# Fitting a nanobody to an IclR family transcriptional regulator

The surface covered by this nanobody lay where the strands of an IclR family transcriptional regulator from Bacillaceae met neighbouring helices. Its centre was hydrophobic and rich in isoleucine, with charged side chains around the rim.

Target sequence: MLTHIGRKNPAYCTSSGKVMLAFHDGNLLEEVIQNGLQPFAKNTITNPDELRAAINKVKAQGYAVSTEELTEGTRSIAAPIRDYTGKVVSAINIVGPLQRLPDYKIPSMARILVDAAKEASERLGYDARFFR

Starting nanobody sequence: QVQLQESGGGLVQPGGSLRLSCAASGSISRFYGMGWYRQTPGNQRELVATIYSGFPPFYADSLKGRFTISRENAENTVYLQMNSLKPEDTAIYYCKYLQLSDDWDLEEYWGQGTQVTVSS

In silico complex, binder last:
């Protein structure tokens, strides 16, 4: 089995992958960068500093968006599900055609996804007030 | 437009059981999630149990295996089996339904609620 995190699925190209890169314990983001950032579509982030900035934005806002970064014409939104230690163990997401997911829909969809993720995380014992 | 019909509520003695159902009808599209919430007077709605597409069911910790959520895909219906009922389970139980429309709108619908009363 030749599965590597950065090579198996281009985690830097998907909203779920960006959630994992943003909230994973350890050096996952730097490992992905070290493996090389291949272009898959015109919007693929291939500059390491640009990727670090995008991941910092995910950390700050609490959800990730991927716009034509893996597949032309595709957009996705994801929010993190955390366990009681505060570690991200999964992501809830929506993937669809870009023309059906214009910018104006993203804020409301993200809010619903983040709320669903918080509900799932609280069931796993996560308390956001305890983790900062 | 989607309509939610909750049923199965009522009066039950402590230790008893009830099965709630929530059926979605109308402009049904792709399922994203369904769940049960409950509310007592003067308090916010609280999560009871949810099913999101692609995930196992999630339950509020206070229920500790007394409640089971299940879904019947063909009928767009979710059930909440409530066992070992206690007076503190007395509340109005609301169904929430999330779907992705054909146009990728994430739509949230709430039912009108069904009363559950647990009293000796």
């Amino acid at each position: 089995m030749l599965t590597h995190i950065g090579r198996k699925n281009p985690a830097y190209c998907t909203s779920s992958g960006k959630v994992m890169l943003a909230f994973h314990d350890g050096n996952l983001l730097e490992e992905v960068i070290q493996n090389g950032l291949q272009p898959f579509a015109k919007n693929t982030i291939t500059n390491p500093d640009e990727l670090r900035a995008a991941i910092n934005k995910v950390k700050a806002q609490g959800y990730a968006v991927s716009t034509e970064e893996l597949t032309e014409g595709t957009r996705s939104i994801a929010a993190p599900i955390r366990d009681y230690t505060g570690k991200v163990v999964s992501a809830i997401n929506i993937v669809g055609p870009l023309q059906r997911l214009p910018d104006y829909k993203i804020p409301s969809m993200a809010r619903i996804l983040v709320d669903a993720a918080k509900e799932a995380s609280e069931r796993l014992g996560y308390d956001a007030r305890f983790f900062r | 437009q989607v309509q939610l019909q909750e049923s199965g509520g009522g009066l039950v003695q402590p230790g008893g059981s009830l099965r709630l159902s929530c059926a979605a009808s109308g402009s049904i599209s792709r399922f994203y999630g369904m769940g049960w919430y409950r509310q007592t007077p003067g308090n916010q709605r609280e999560l009871v149990a949810t099913i999101y597409s692609g995930f196992p069911p999630f339950y509020a910790d206070s229920l500790k295996g007394r409640f089971t959520i299940s879904r019947e895909n063909a009928e767009n219906t979710v059930y909440l089996q409530m066992n070992s009922l206690k007076p503190e389970d007395t509340a109005i139980y609301y169904c929430k339904y999330l779907q992705l429309s054909d146009d990728w709108d994430l739509e949230e619908y709430w039912g009108q609620g069904t009363q559950v009363t647990v009293s000796s």

Residues are numbered sequentially along each chain, not by an antibody convention. The binder's CDR1 loop rested on the target strand carrying Ile92 and Ile94, while CDR2 and part of the framework faced the helix around target Glu119. CDR3 covered target Met109 and Ile112 and reached the positively charged Arg100 and Lys105.

All structures and changes in binding were computed, not measured in the lab. Each mutant was built from and compared with the best design so far, called the reference, which at first was the starting nanobody.

## 1. Phe58Tyr and Trp104Tyr

Phe58 in CDR2 lay against target Ala120 and Arg123. Trp104 in CDR3 covered target Gly96, Pro97, Arg100 and Leu101 and hydrogen-bonded to the Val95 backbone. With tyrosine at both positions, the mutant ranked lower and was set aside.

Tyr104 kept the packing but lost the hydrogen bond, while Tyr58 touched target Glu122 in place of Ala120. The missing bond was a plausible cost, though either substitution could have been responsible.

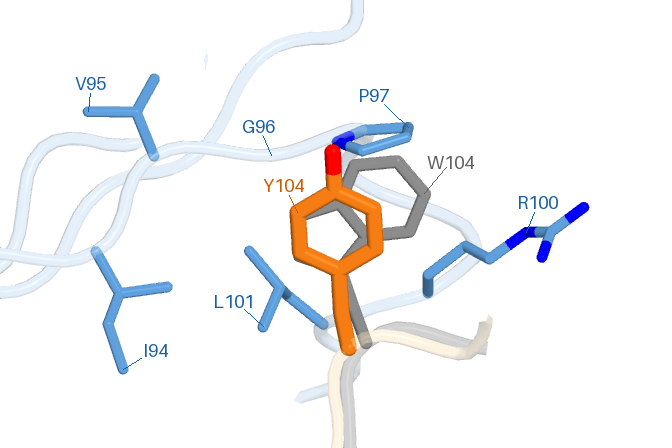
Trp104Tyr beside target Val95, Pro97, Arg100 and Leu101, with the old side chain gray, the new one orange and target residues blue. These views use one predicted model apiece and draw its polar contacts as dashes; the text follows the consensus of the predictions, so the two can differ.

## 2. Tyr52Glu and Asp105Glu

Tyr52 in CDR2 touched target Ile92 and Ala116 and hydrogen-bonded to Glu119, while Asp105 in CDR3 formed a salt bridge with target Lys105. The double glutamate mutant was predicted to bind far more weakly, so the reference stood.

It could not be placed reliably on the target. Glu52 may have brought a repelling negative charge near target Glu119 while removing the ring's packing.

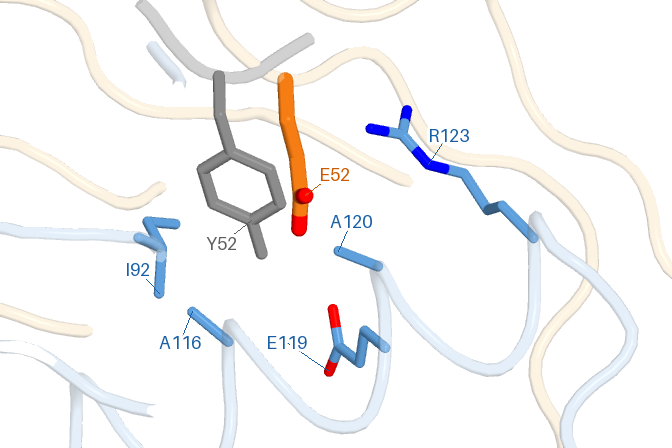
Tyr52Glu with target Ile92, Ala116 and Glu119.

## 3. Tyr32Ile and Leu106Ile

Tyr32 in CDR1 rested on target Ile92, Ile94 and Leu113 and hydrogen-bonded to the Asn93 backbone. Leu106 in CDR3 sat among target Ile94, Met109, Ile112 and Leu113. Isoleucine at both sites gave a much poorer predicted binder, which was dropped.

No dependable binding arrangement emerged. Since isoleucine is hydrophobic too, the result suggested that shape mattered at one or both sites.

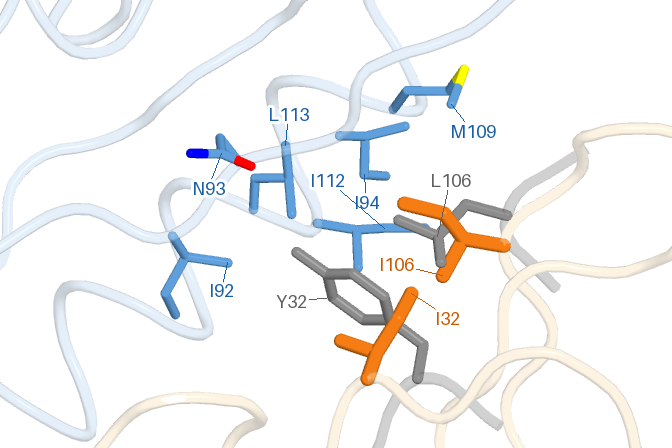
Tyr32Ile and Leu106Ile with target Ile92, Ile94, Met109, Ile112 and Leu113.

## 4. Tyr59Phe and Asp105Asn

Tyr59 in CDR2 only grazed target Arg123, whereas the binder's Asp105 paired with target Lys105. Removing the first residue's hydroxyl and the second's charge was predicted to weaken binding, and neither change was kept.

Phe59 made a backbone hydrogen bond to target Arg123. Asn105 still touched and hydrogen-bonded to the lysine, but a neutral amide cannot form a salt bridge, which may explain the decline.

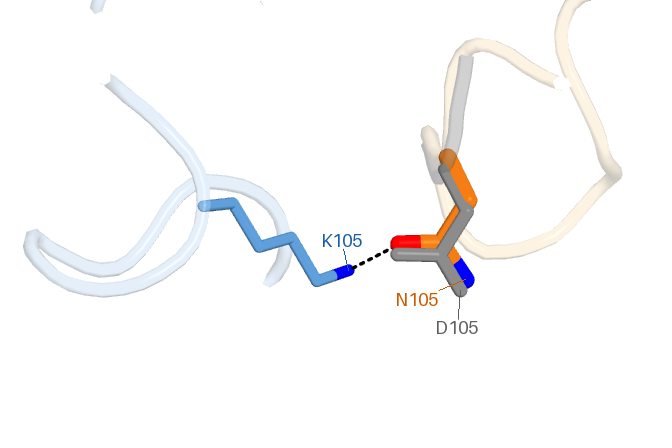
Asp105Asn next to target Lys105.

## 5. Leu106Val

This single substitution shortened the binder leucine that contacted target Ile94, Met109, Ile112 and Leu113. The mutant ranked far lower and was discarded.

Its position on the target was uncertain, but here the loss could be assigned to one residue. Valine is a carbon smaller and branches closer to the backbone, so it probably could not fill the hydrophobic hollow as leucine did.

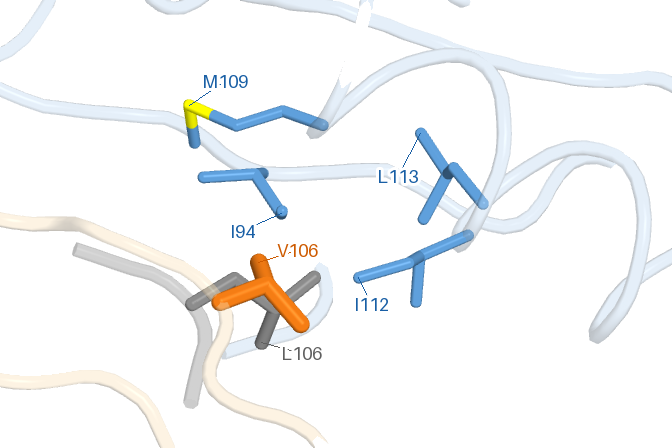
Leu106Val among target Ile94, Met109, Ile112 and Leu113.

## 6. Ser101Thr and Asp102Glu

In CDR3, Ser101 had no lasting contact with the target, and Asp102 made a backbone hydrogen bond to target Arg100. With each enlarged by one carbon, the mutant was predicted to bind more tightly and became the reference, carrying both substitutions forward.

Neither Thr101 nor Glu102 touched the target consistently, so the contacts did not explain the gain.

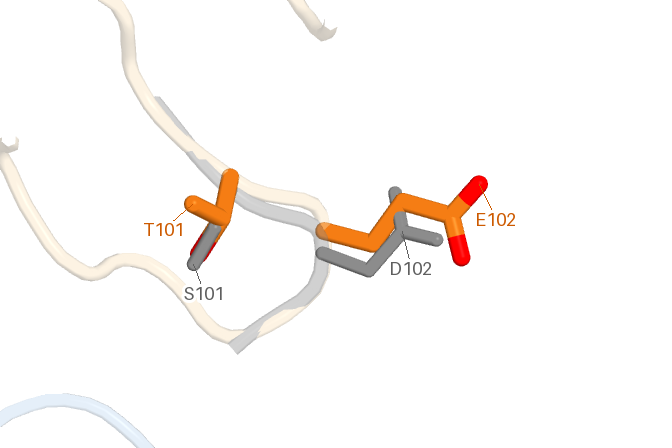
Ser101Thr and Asp102Glu, with no target residue near enough to be drawn.

## 7. Tyr59Phe and Leu98Val

The binder's Tyr59 brushed target Arg123, and Leu98 in CDR3 leaned on target Ile112. Substituting both produced a poorer predicted binder, leaving the reference unchanged.

Phe59 made no persistent contact, and Val98 scarcely reached the isoleucine. The shorter side chain probably gave up useful packing, although Tyr59Phe had now appeared in two lower-ranked mutants and could also have contributed.

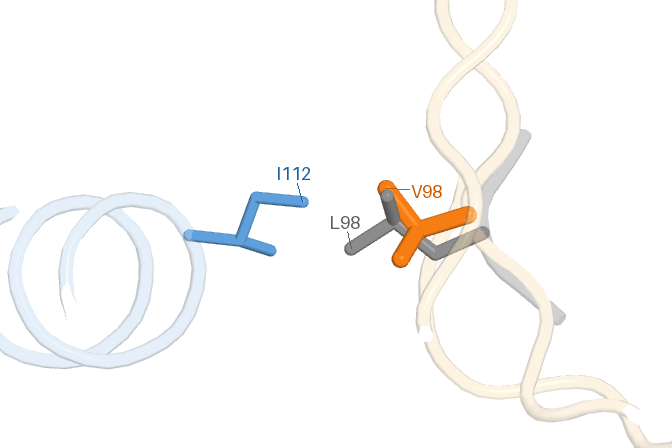
Leu98Val beside target Ile112.

## 8. Tyr32Leu and Phe58His

The binder's Tyr32 lay on target Ile92, Ile94 and Leu113 and bonded to the Asn93 backbone, while its Phe58 met target Ala120 and Arg123. This mutant ranked lower and was not retained.

His58 touched target Glu122 and Arg123 and hydrogen-bonded to the latter's backbone, but Leu32 lost steady contact. Binder Tyr52 and Phe55 also came away from target Ile92, and binder Asp103 lost its salt bridge to Arg100. A ring at position 32 may have helped seat the neighbouring loops.

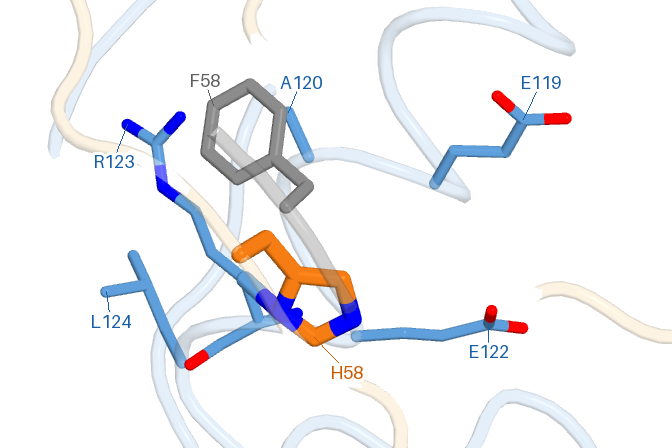
Phe58His with target Ala120, Glu122 and Arg123.

## 9. Tyr52Phe and Glu107Asp

The binder's Tyr52 hydrogen-bonded to target Glu119 and lay against Ile92 and Ala116. Glu107 in CDR3 had no regular partner on the target. Although both substitutions were conservative, the mutant was predicted to bind far more weakly and was dropped.

Phe52 preserved the packing but lacked the hydroxyl needed for the hydrogen bond, and Asp107 remained out of contact. The lost bond was the likelier cause, though an indirect effect of Asp107 remained possible.

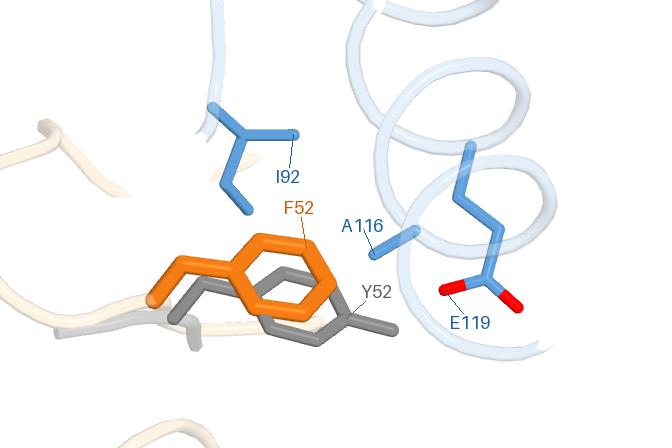
Tyr52Phe with target Ile92, Ala116 and Glu119.

## 10. Phe58Tyr and Leu106Trp

In the reference, Phe58 touched target Ala120 and Arg123, and Leu106 touched target Ile94, Met109 and Ile112. Enlarging both gave a far poorer predicted binder, and the reference stayed.

The modelled complex was too uncertain to show new contacts. Tryptophan was plausibly too bulky for the space that leucine occupied, though Tyr58 may have shared the blame.

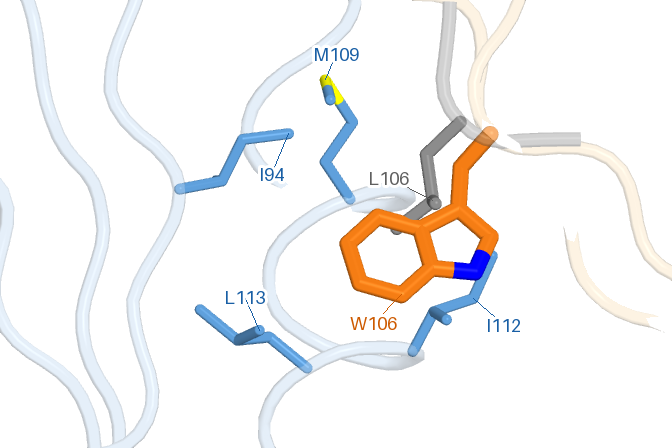
Leu106Trp among target Ile94, Met109, Ile112 and Leu113.

## 11. Phe58Ile and Leu98Ile

Isoleucine replaced both the binder's Phe58, which lay on target Ala120 and Arg123, and its Leu98, which lay on target Ile112. The pair was predicted to strengthen binding, and both entered the reference.

Ile58 kept the earlier partners and added target Glu119, while Ile98 held on to Ile112. A branched aliphatic side chain at position 58 may have fitted the helix more closely, but neither substitution was tested alone.

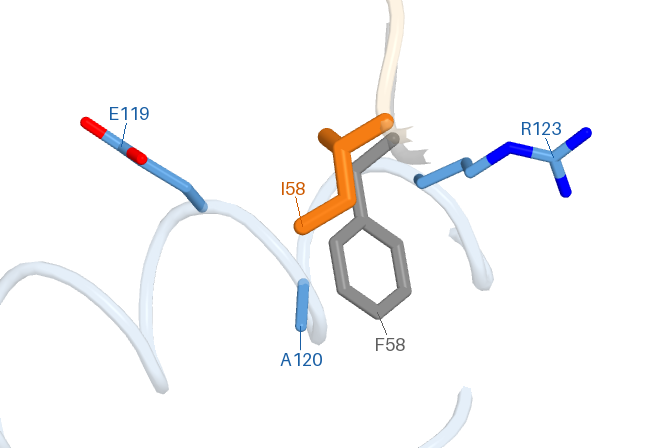
Phe58Ile against target Glu119, Ala120 and Arg123.

## 12. Tyr52Trp and Leu106Asp

The binder's Tyr52 contacted target Ile92, Ala116 and Glu119, and its Leu106 nestled among target Ile94, Met109, Ile112 and Leu113. The mutant ranked far below the reference and was discarded.

No trustworthy placement was found. Aspartate would have put a charge among hydrophobic side chains, where shedding water is costly, and tryptophan lacked the hydroxyl that had reached target Glu119. Either could have been damaging.

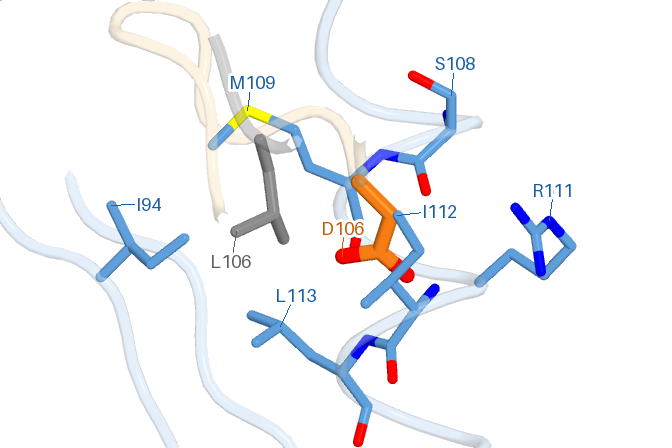
Leu106Asp, laid onto the earlier design's pose, with target Ile94, Met109, Ile112 and Leu113.

## 13. Tyr32Phe

This substitution removed only the hydroxyl from binder Tyr32, which hydrogen-bonded to the target's Asn93 backbone and rested on Ile92, Ile94 and Leu113. The mutant was a better predicted binder and became the reference.

Phe32 kept that packing without the hydrogen bond, and binder Tyr52 traded packing on target Ile92 for packing on Glu119. In such hydrophobic surroundings, the bond may not have repaid the cost of taking a hydroxyl out of water.

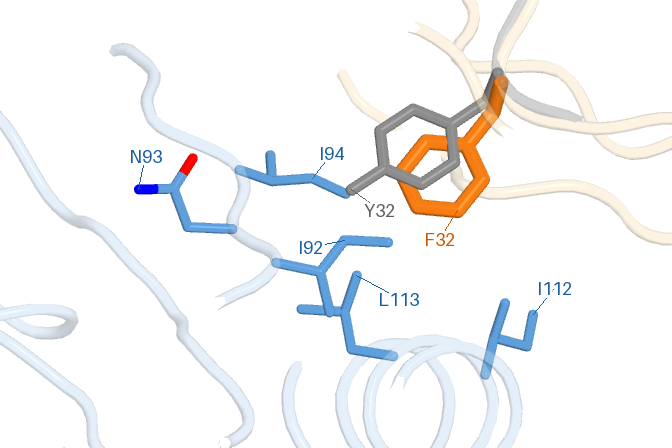
Tyr32Phe with target Ile92, Asn93, Ile94 and Leu113.

## 14. Phe32Ile and Thr101Ser

The binder's Phe32 covered target Ile92, Ile94 and Leu113, while its Thr101, here returned to serine, had no stable contact. The mutant was predicted to bind more weakly, so Phe32 and Thr101 stayed.

Neither new residue engaged the target steadily. Binder Trp104 gained packing on target Ile94 and Val95 but lost its hydrogen bond, and binder Tyr52 lost packing on Glu119. Like leucine, isoleucine seemed unable to match a ring's reach at position 32, although the reversion to serine may also have mattered.

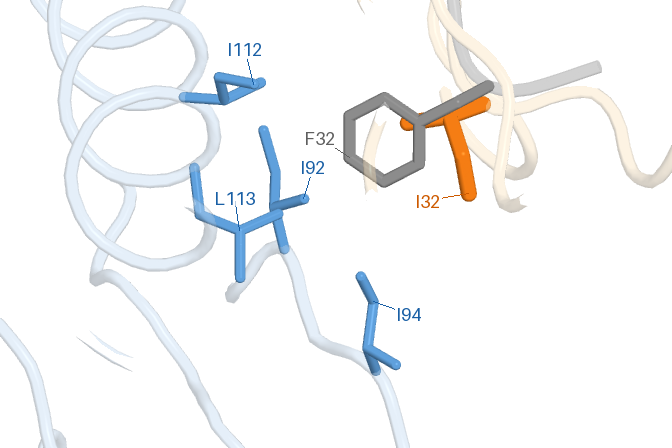
Phe32Ile with target Ile92, Ile94, Ile112 and Leu113.

## 15. Ile98Phe and Leu100Ala

In CDR3, Ile98 pressed on target Ile112, and Leu100 on target Ile94. Enlarging the first and trimming the second was predicted to weaken binding greatly, and both changes were rejected.

The mutant had no well-defined position on the target. Crowding by phenylalanine, a gap left by alanine, or both could have disturbed the hydrophobic centre.

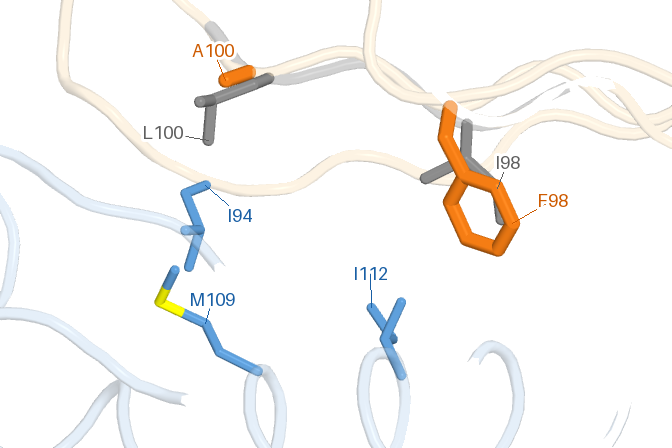
Ile98Phe and Leu100Ala with target Ile94, Met109 and Ile112.

## 16. Phe55Pro and Leu106Ile

Phe55 in CDR2 lay across target Ile81 and Ile92, while binder Leu106 met target Ile94, Met109 and Ile112. The mutant ranked far lower, and the reference was kept.

Pro55 made no sustained contact, and Ile106 retained target Met109 and Ile112 but lost Ile94. Binder Phe32 gained contact with Ile112. Both substitutions thus removed packing from the target's strands, a likely reason for the fall.

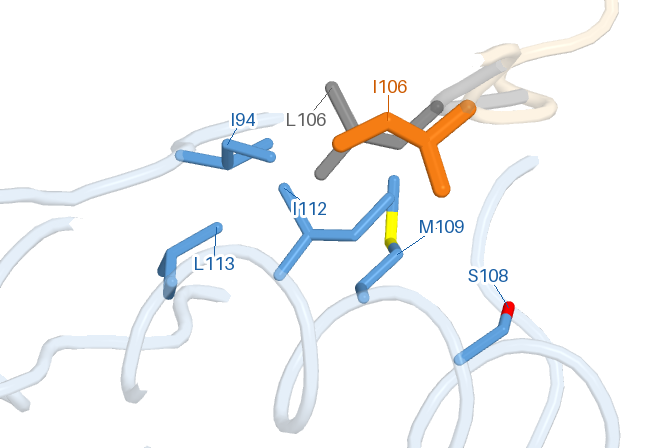
Leu106Ile with target Ile94, Met109 and Ile112.

## The final design and what this target wants

The best design overall was mutant 13, which carried Tyr32Phe, Phe58Ile, Leu98Ile, Ser101Thr and Asp102Glu. It ranked far higher than the starting nanobody, and its interface was predicted with confidence.

Final nanobody sequence: QVQLQESGGGLVQPGGSLRLSCAASGSISRFFGMGWYRQTPGNQRELVATIYSGFPPIYADSLKGRFTISRENAENTVYLQMNSLKPEDTAIYYCKYIQLTEDWDLEEYWGQGTQVTVSS

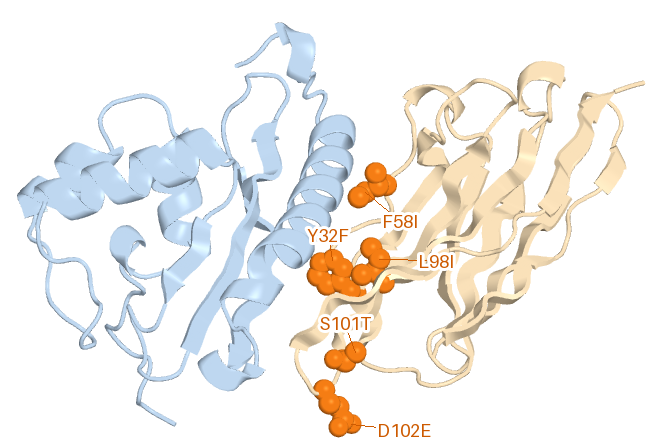
The whole final complex, with the target pale blue, the binder pale orange and side chains that differ from the start as orange spheres.

The predictions favored closely fitted hydrophobic side chains over the target's central patch. The clearest cases, each supported by a single substitution, were leucine at binder position 106 and phenylalanine at 32. Around them, Phe55 and Leu100 covered the target's strands, and Ile58 and Ile98 met the helical face, although evidence for these came only from paired changes.

At the rim, the favored designs kept specific polar partners. Binder Tyr52 and framework Tyr37 hydrogen-bonded to target Glu119, and binder Trp104 to the Val95 backbone. In the final design, binder Asp103, Asp105 and Glu108 formed salt bridges with target Arg100, Lys105 and Arg111, respectively. Thr101 and Glu102 were favored as a pair without steadily touching the target.

The predictions argued against replacing binder Leu106, even with a similar residue, and against losing the ring at 32, the hydroxyl at 52, the indole at 104 or the charge at 105. Hydroxyls were best judged by their surroundings: the favored design kept one facing the target's glutamate and did without one on its hydrophobic patch.